# A helical minibinder for an archaeal SCP2 domain-containing protein

The target was an SCP2 domain-containing protein from a Candidatus Lokiarchaeota archaeon. All structures and binding effects described here were computed, and none was tested experimentally.

Target sequence: MKEAQKNTVLSLFTRSLEAIVERKRKNPNFMKKIKKLNVKLNIGLEIDKDEYIWFHFILNNGKVETDKGRLEENFDLVIMAVPEDLMFFTNGENSLFHMLFKKNKFGKRKLQIKKGSTGRNLKKLIKIPAILSLDNGKK

Starting binder sequence: DILKELLQELAKVLRSVKPSSEEDKKIVKELLDKIDEYIDNGRGGDPKAIKFIFKIIFFLVKVMKQ

Here is the predicted structure of the unmutated complex.
């Protein structure tokens, strides 16, 4: 995949994640949940075996910030996944347990947590689906 | 509307890809028609539109690797 194509995929993917949050902001209960969760993630999307494109996802006091590239410092976790598997997790279709123990199409765990993260932030990951799950448009 | 802007950009990118298979060419046309349907019917606010957007992104990853 060419560098320009990688940038296009990252832009579309990150803007789509932002769109999920922006649609949910009108719900006061969602705003209570998002303000309590603070996390800074470096995310590697596995687009082919051992080929990754990187972006970061920051949730801070109710604000979502995401863009291409890795944060060099002040991040909580480095995670890696195939794009489709990551969306199943964020949609709440795959549990964190499933993501950590089942294998992706390349023979790796569906969610890999790499060194360079700080502390024990797995509890934060469990809360991500509550924030990023797609609504059915009905409540 | 952010979803409408995303759908419009996805349509632009879909028109720029050159799929090598006849099946993938047909898929591009079907996705473009469905994008127009979402935009014309004002369904950009539907949660199904976001799921559709990610489906297009995954298809783009597939065809851009070729």
């Amino acid at each position: 995949m060419k560098e320009a194509q990688k940038n296009t995929v990252l832009s579309l993917f990150t803007r789509s994640l932002e769109a999920i949050v922006e649609r949910k902001r009108k719900n006061p209960n969602f705003m209570k949940k998002i303000k309590k969760l603070n996390v800074k993630l470096n995310i590697g999307l596995e687009i082919d075996k051992d080929e990754y494109i990187w972006f970061h996802f920051i949730l801070n006091n109710g604000k979502v910030e995401t863009d291409k590239g890795r944060l060099e410092e002040n991040f909580d976790l480095v995670i890696m996944a195939v794009p489709e598997d990551l969306m199943f997790f964020t949609n709440g279709e795959n549990s964190l347990f499933h993501m950590l123990f089942k294998k992706n199409k390349f023979g790796k765990r569906k969610l890999q947590i790499k060194k360079g993260s700080t502390g024990r932030n797995l509890k934060k990951l469990i809360k991500i689906p509550a924030i990023l799950s797609l609504d059915n448009g009905k409540k | 509307d952010i979803l409408k802007e995303l759908l419009q950009e996805l349509a632009k990118v879909l028109r720029s890809v050159k799929p090598s298979s006849e099946e993938d060419k047909k898929i591009v046309k079907e996705l473009l028609d469905k994008i127009d349907e979402y935009i014309d019917n004002g369904r950009g606010g539907d949660p199904k539109a976001i799921k559709f957007i990610f489906k297009i992104i995954f298809f783009l990853v597939k065809v851009m690797k070729q």

The 66-residue binder met the target with two helices. From helix 1, binder I2, L3, L6, E9, L10 and V13 lay along a target helix running through T8, L12, R15, A19 and R23. From helix 3, binder I50, F54, I57, F58 and V61 covered a largely nonpolar surface including target V9, F13, I20, P83 and M87. Binder P47 and K65 contacted the target at either end of this row.

Each variant was built on and compared with the current lead, the best design up to that point. All edits were to the binder.

## P47N + F58R + V61E

In helix 3, P47 had touched target D135, N136 and G137, F58 target P83, E84 and M87, and V61 target V9 and I47. The model suggested that these edits left affinity far lower. No reliable bound arrangement emerged, perhaps because two charges now faced mostly nonpolar surface, where shedding water is costly.

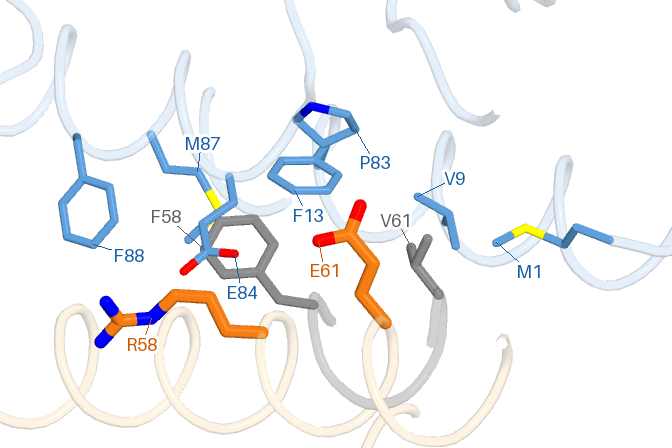
F58R and V61E near target V9, F13, P83, E84 and M87, with old side chains gray, new ones orange and target residues blue. The close-ups each come from a single predicted structure, whose polar contacts are dashed; the text follows the consensus of the predictions, so the two can differ.

## K51P

K51, in helix 3, had only grazed target E93 and L134. The edit pushed predicted binding downward. Proline did pack against target L134, but it lacks a backbone NH and probably strained the helix.

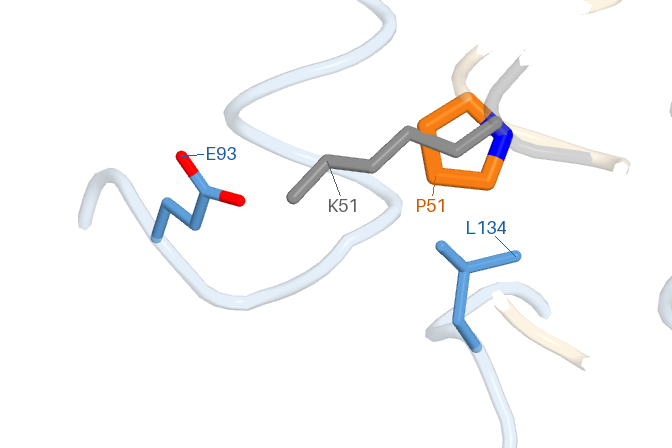
K51P beside target E93 and L134.

## F54I + V61T + K65Q

F54 had rested on target F13, S16, I20 and M87, V61 had touched target V9 and I47, and K65 had formed a salt bridge with target D48. The modeled interface came out much poorer than the current lead's. The binder had no dependable placement. An aromatic ring, a nonpolar contact and a charge pair had changed together, so their effects could not be separated.

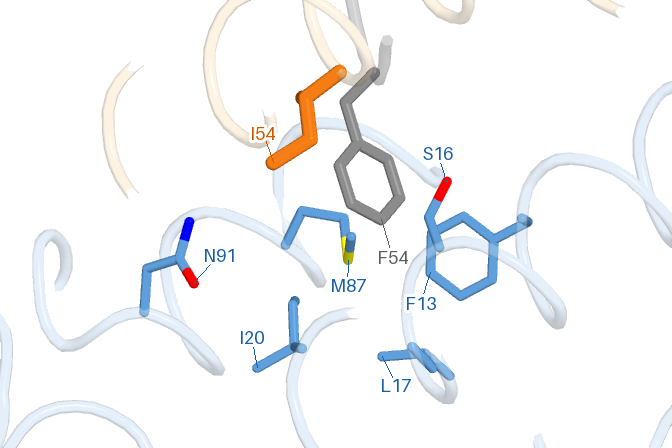
F54I among target F13, S16, I20 and M87.

## F54H + I57F + K65R

These edits replaced F54, the K65 that paired with target D48, and the I57 that lay on target L12 and F13. What followed was a predicted impairment of binding.

H54 hydrogen-bonded to target S16 and N91, F57 also reached target V9, P83 and M87, and R65 bonded to target E84 and the I47 backbone while nearing the like-charged target K105. The new bonds may not have repaid the loss of position 54's packing on target F13 and I20. Binder F58 and V61 also lost hold of target P83 and I47, respectively.

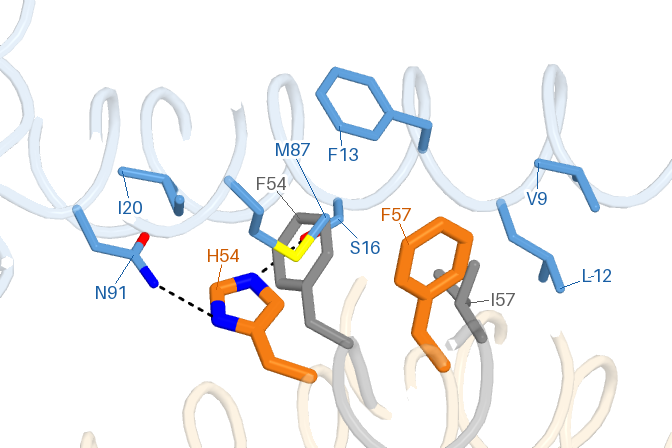
F54H and I57F with target L12, F13, S16, M87 and N91.

## I2L + F58Y + V61I

I2 had touched target A19, F58 target P83, E84 and M87, and V61 target V9 and I47. Following these edits, the binder was expected to bind far more weakly. L2 added target E22, Y58 lost target P83, and I61 exchanged target I47 for P83. The tyrosine hydroxyl may have fitted poorly, though no edit was isolated here.

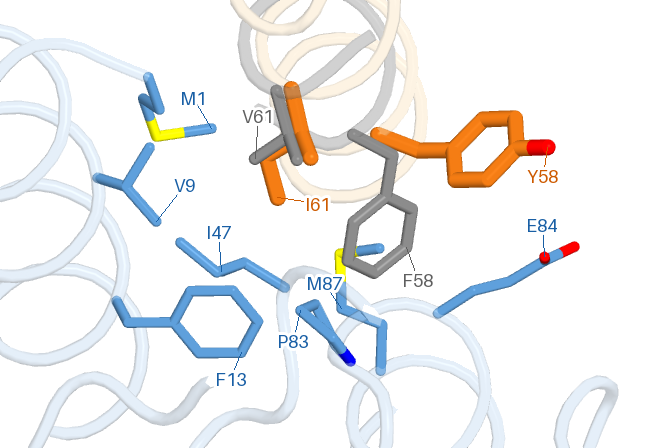
F58Y and V61I near target V9, I47, P83, E84 and M87.

## G45A

G45, in the loop before helix 3, had made marginal contact with target R23. The model suggested that alanine left affinity about where it was, and the edit was not kept. The contact remained faint, so the added methyl apparently had little to grip.

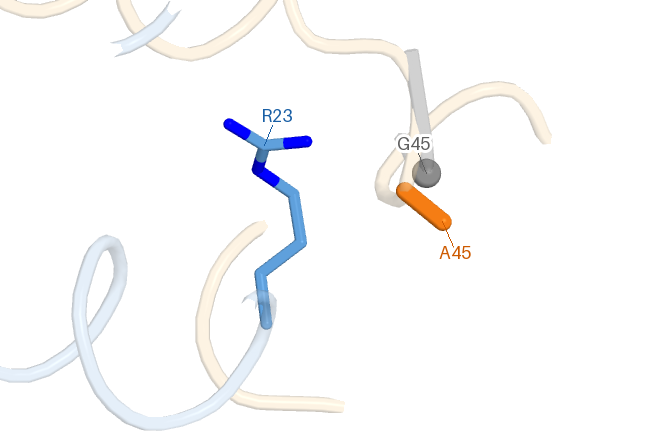
G45A near target R23.

## K65L

K65 had both packed and paired with target D48. Leucine pushed predicted binding sharply downward. No convincing complex formed, suggesting that this site needed a polar partner, which a hydrocarbon side chain could not provide.

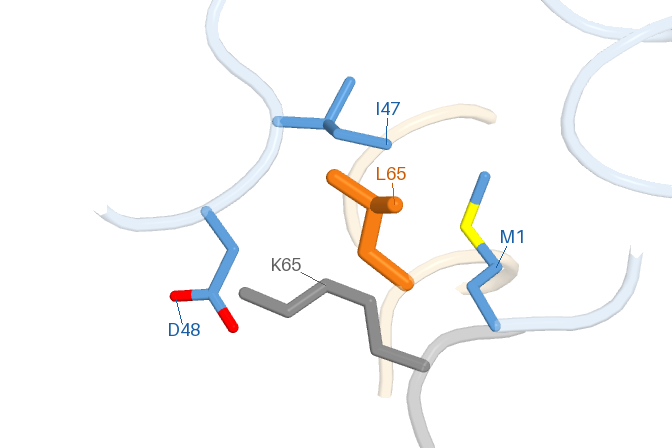
K65L near target M1, I47 and D48.

## L6I + I53K + F58Y

L6 had lain against target R15, I53 had brushed target S16, and F58 had covered target P83, E84 and M87. The computed interface was far worse than the current lead's. Its geometry was too uncertain to interpret, although F58Y, shared with an earlier setback, was a plausible contributor.

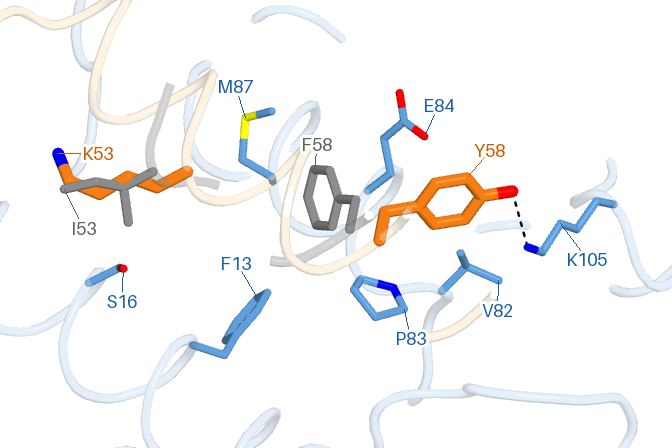
F58Y and I53K with target S16, P83, E84 and M87.

## V61I

V61, between target V9 and I47, was lengthened by one carbon. The predicted result was enhanced binding, and this variant became the current lead. Isoleucine kept both contacts and added target M1 and P83, probably filling space that valine had left empty. The earlier loss with I2L + F58Y + V61I therefore seemed to arise from its companion edits or from the combination.

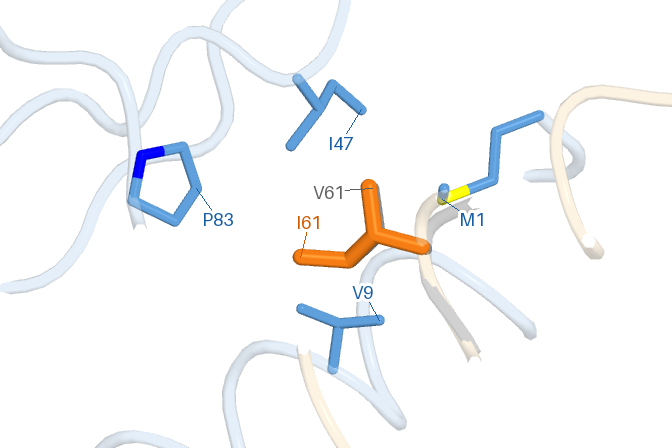
V61I among target M1, V9, I47 and P83.

## E5K + F54D + F58Y

E5 had skimmed target R15, while F54 and F58 had spanned the surface from target F13 and I20 to P83 and M87. With these edits, the binder was predicted to bind much more weakly. It found no well-defined position. A carboxylate facing nonpolar residues was a likely liability, and F58Y was again present.

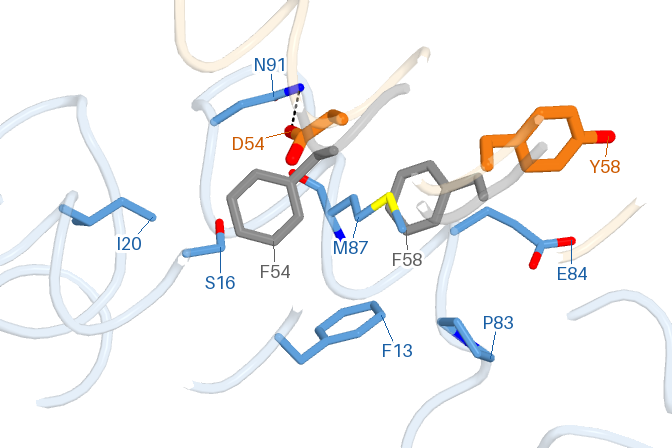
F54D and F58Y near target F13, I20, P83 and M87.

## L6Y + F54Y + I61M

L6 had touched target R15, F54 target F13, S16, I20 and M87, and I61 target M1, V9, I47 and P83. The model suggested that the three edits left affinity greatly reduced.

Y6 hydrogen-bonded to the target L12 backbone and Y54 to target T90. However, Y54 lost target F13, M61 lost target M1 and I47, and binder E9, L10 and V13 lost their packing on the target. The larger side chains may have displaced helix 1.

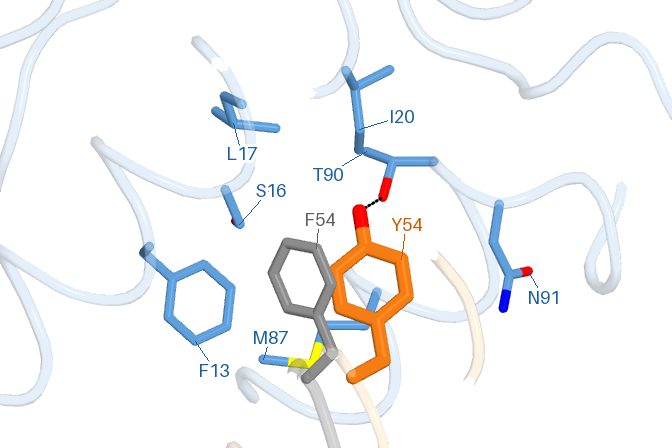
F54Y with target F13, S16, I20, M87, T90 and N91.

## L10Q + G45A + K65N

L10 had packed on target L12, G45 had grazed target R23, and K65 had paired with target D48 while sitting near target K105. These edits pushed predicted binding upward, and all three passed into the current lead.

Q10 and A45 preserved the old contacts. N65 gave up the salt bridge but stayed against target D48 and hydrogen-bonded to the target I47 backbone. A neutral amide may have met the site's polar needs without repelling target K105, though its share of the gain was not isolated.

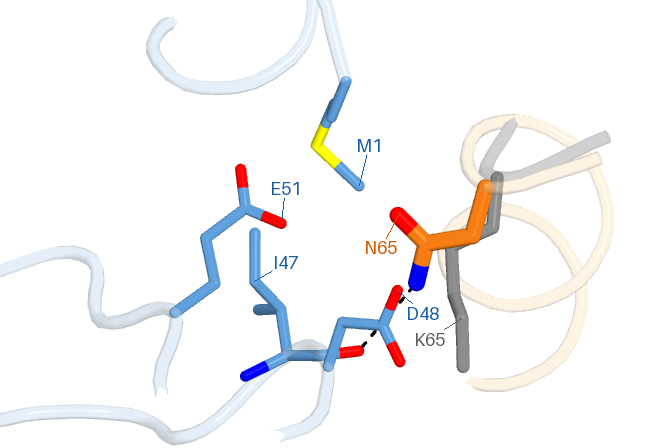
K65N near target M1, I47, D48 and E51.

## F58V + I61M + N65S

F58 had covered target P83, E84 and M87, I61 target V9, I47 and P83, and N65 had bonded to the target I47 backbone. The modeled interface fell far below that of the current lead. V58 kept its partners with a smaller side chain, M61 lost target I47, and S65 merely brushed target M1. The end of helix 3 had probably lost its anchorage.

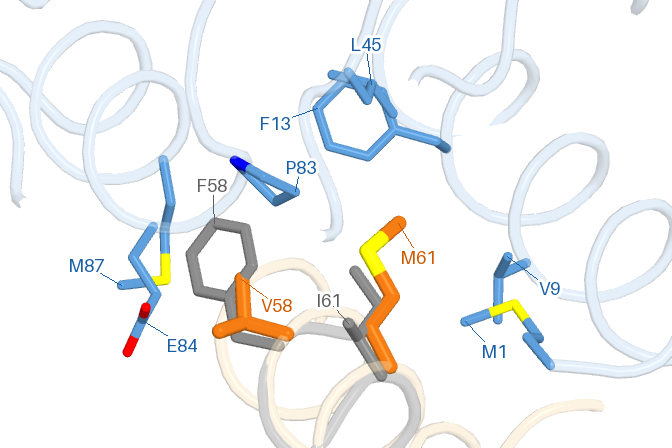
I61M and F58V with target V9, P83, E84 and M87.

## E5S + P47W + F58H

E5 had lightly touched target R15, P47 now rested on target R23, and F58 lay on target P83, E84 and M87. The edits brought a large predicted impairment. S5 made no lasting contact, while W47 spread across target R23 and L134 through G137. H58 lost target P83 and binder I61 lost target I47, which may have outweighed the added surface.

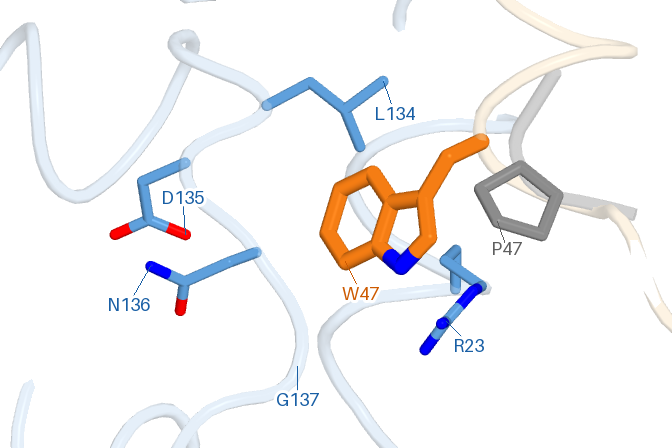
P47W with target R23, L134, D135, N136 and G137.

## L3A + I53K + M64F

L3 and I53 had only glancing contacts in the current lead, with target A19 and S16, while M64 packed on target M1 and Q5. After these edits, the binder was expected to bind more strongly, and the variant became the current lead.

A3 had no steady contact and K53 stayed peripheral, but F64 added target V9. Binder P47 also gained target L134, and binder I50 target A19. The ring plausibly extended the nonpolar interface, although it was never tried alone.

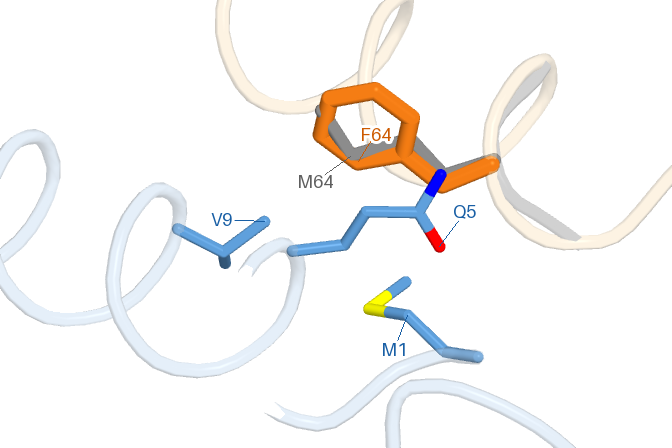
M64F against target M1, Q5 and V9.

## A45G

A45 had sat just within reach of target R23. The model suggested that restoring glycine left affinity essentially unchanged, so alanine stayed. The contact was still marginal, consistent with a position that contributed little.

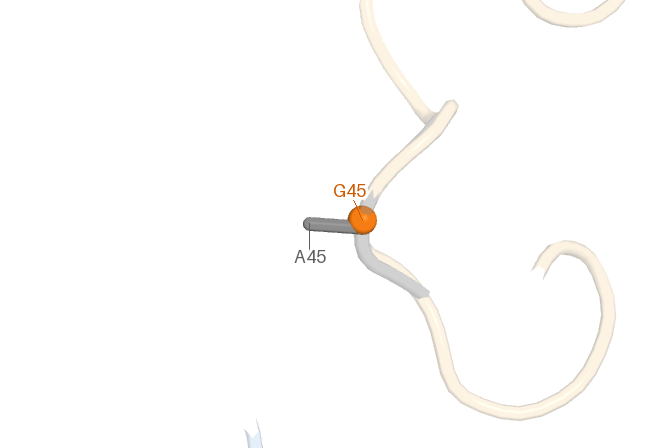
A45G, with no target residue close enough to be drawn.

## I50L

I50 had packed on target A19, I20, R23 and L134. Leucine moved predicted binding little either way and was not adopted. It lost target I20 while binder L6 gained target L12 and S16, possibly an even trade.

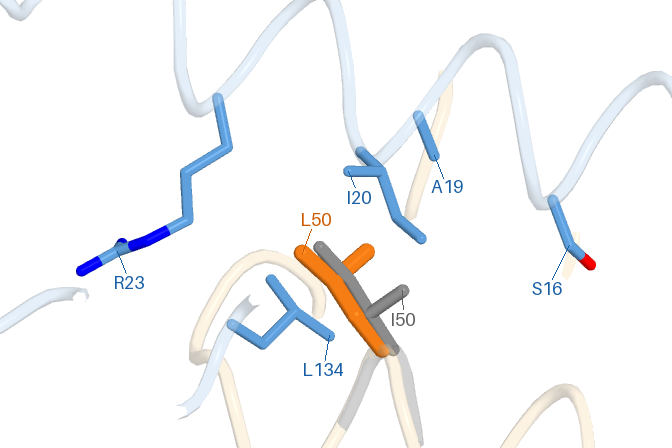
I50L among target A19, I20, R23 and L134.

## Q10S + I50V + K51S

Q10 had lain on target L12, I50 on target A19, I20, R23 and L134, and K51 now packed on target L134 and formed a salt bridge with target D135. The computed interface was poorer than the current lead's. Both serines made only faint contact, V50 lost target A19 and R23, and binder P47 lost target L134. The shorter side chains probably fell short of their partners.

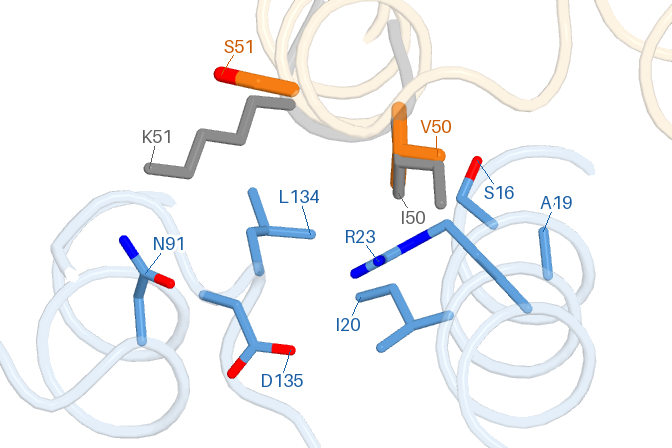
I50V and K51S near target A19, I20, R23, L134 and D135.

## What the target favored

The best design carried L3A + L10Q + G45A + I53K + V61I + M64F + K65N. Its interface was modeled with confidence, and it was predicted to bind far better than the starting design.

Final binder sequence: DIAKELLQEQAKVLRSVKPSSEEDKKIVKELLDKIDEYIDNGRGADPKAIKFKFKIIFFLIKVFNQ

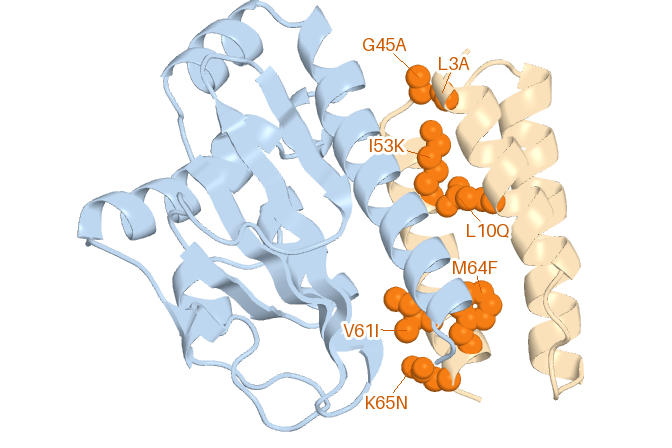
The final complex, with the target pale blue, the binder pale orange and side chains that differ from the start as orange spheres.

The predictions favored a continuous nonpolar face on binder helix 3. Isoleucine or leucine at 50 suited the patch around target A19 and L134, F54 covered target F13, I20 and M87, I57 met target L12 and F13, and F58 lay over target P83 and M87. Isoleucine at 61 fitted between target V9, I47 and P83, with F64 extending the face to target M1 and Q5.

At the margins, the favored design placed an amide at binder 65 beside target D48 and the I47 backbone, binder K51 beside target D135, and binder E9 in a salt bridge with target R15. Binder L6, Q10 and V13 held helix 1 against the target, while position 45 accepted glycine or alanine.

The predictions argued against proline at binder 51 and leucine at 65. Every variant replacing binder F54 or F58, or putting methionine or a polar residue at 61, also fared worse, though always alongside other edits. New hydrogen bonds did not rescue predicted binding when this central packing was lost.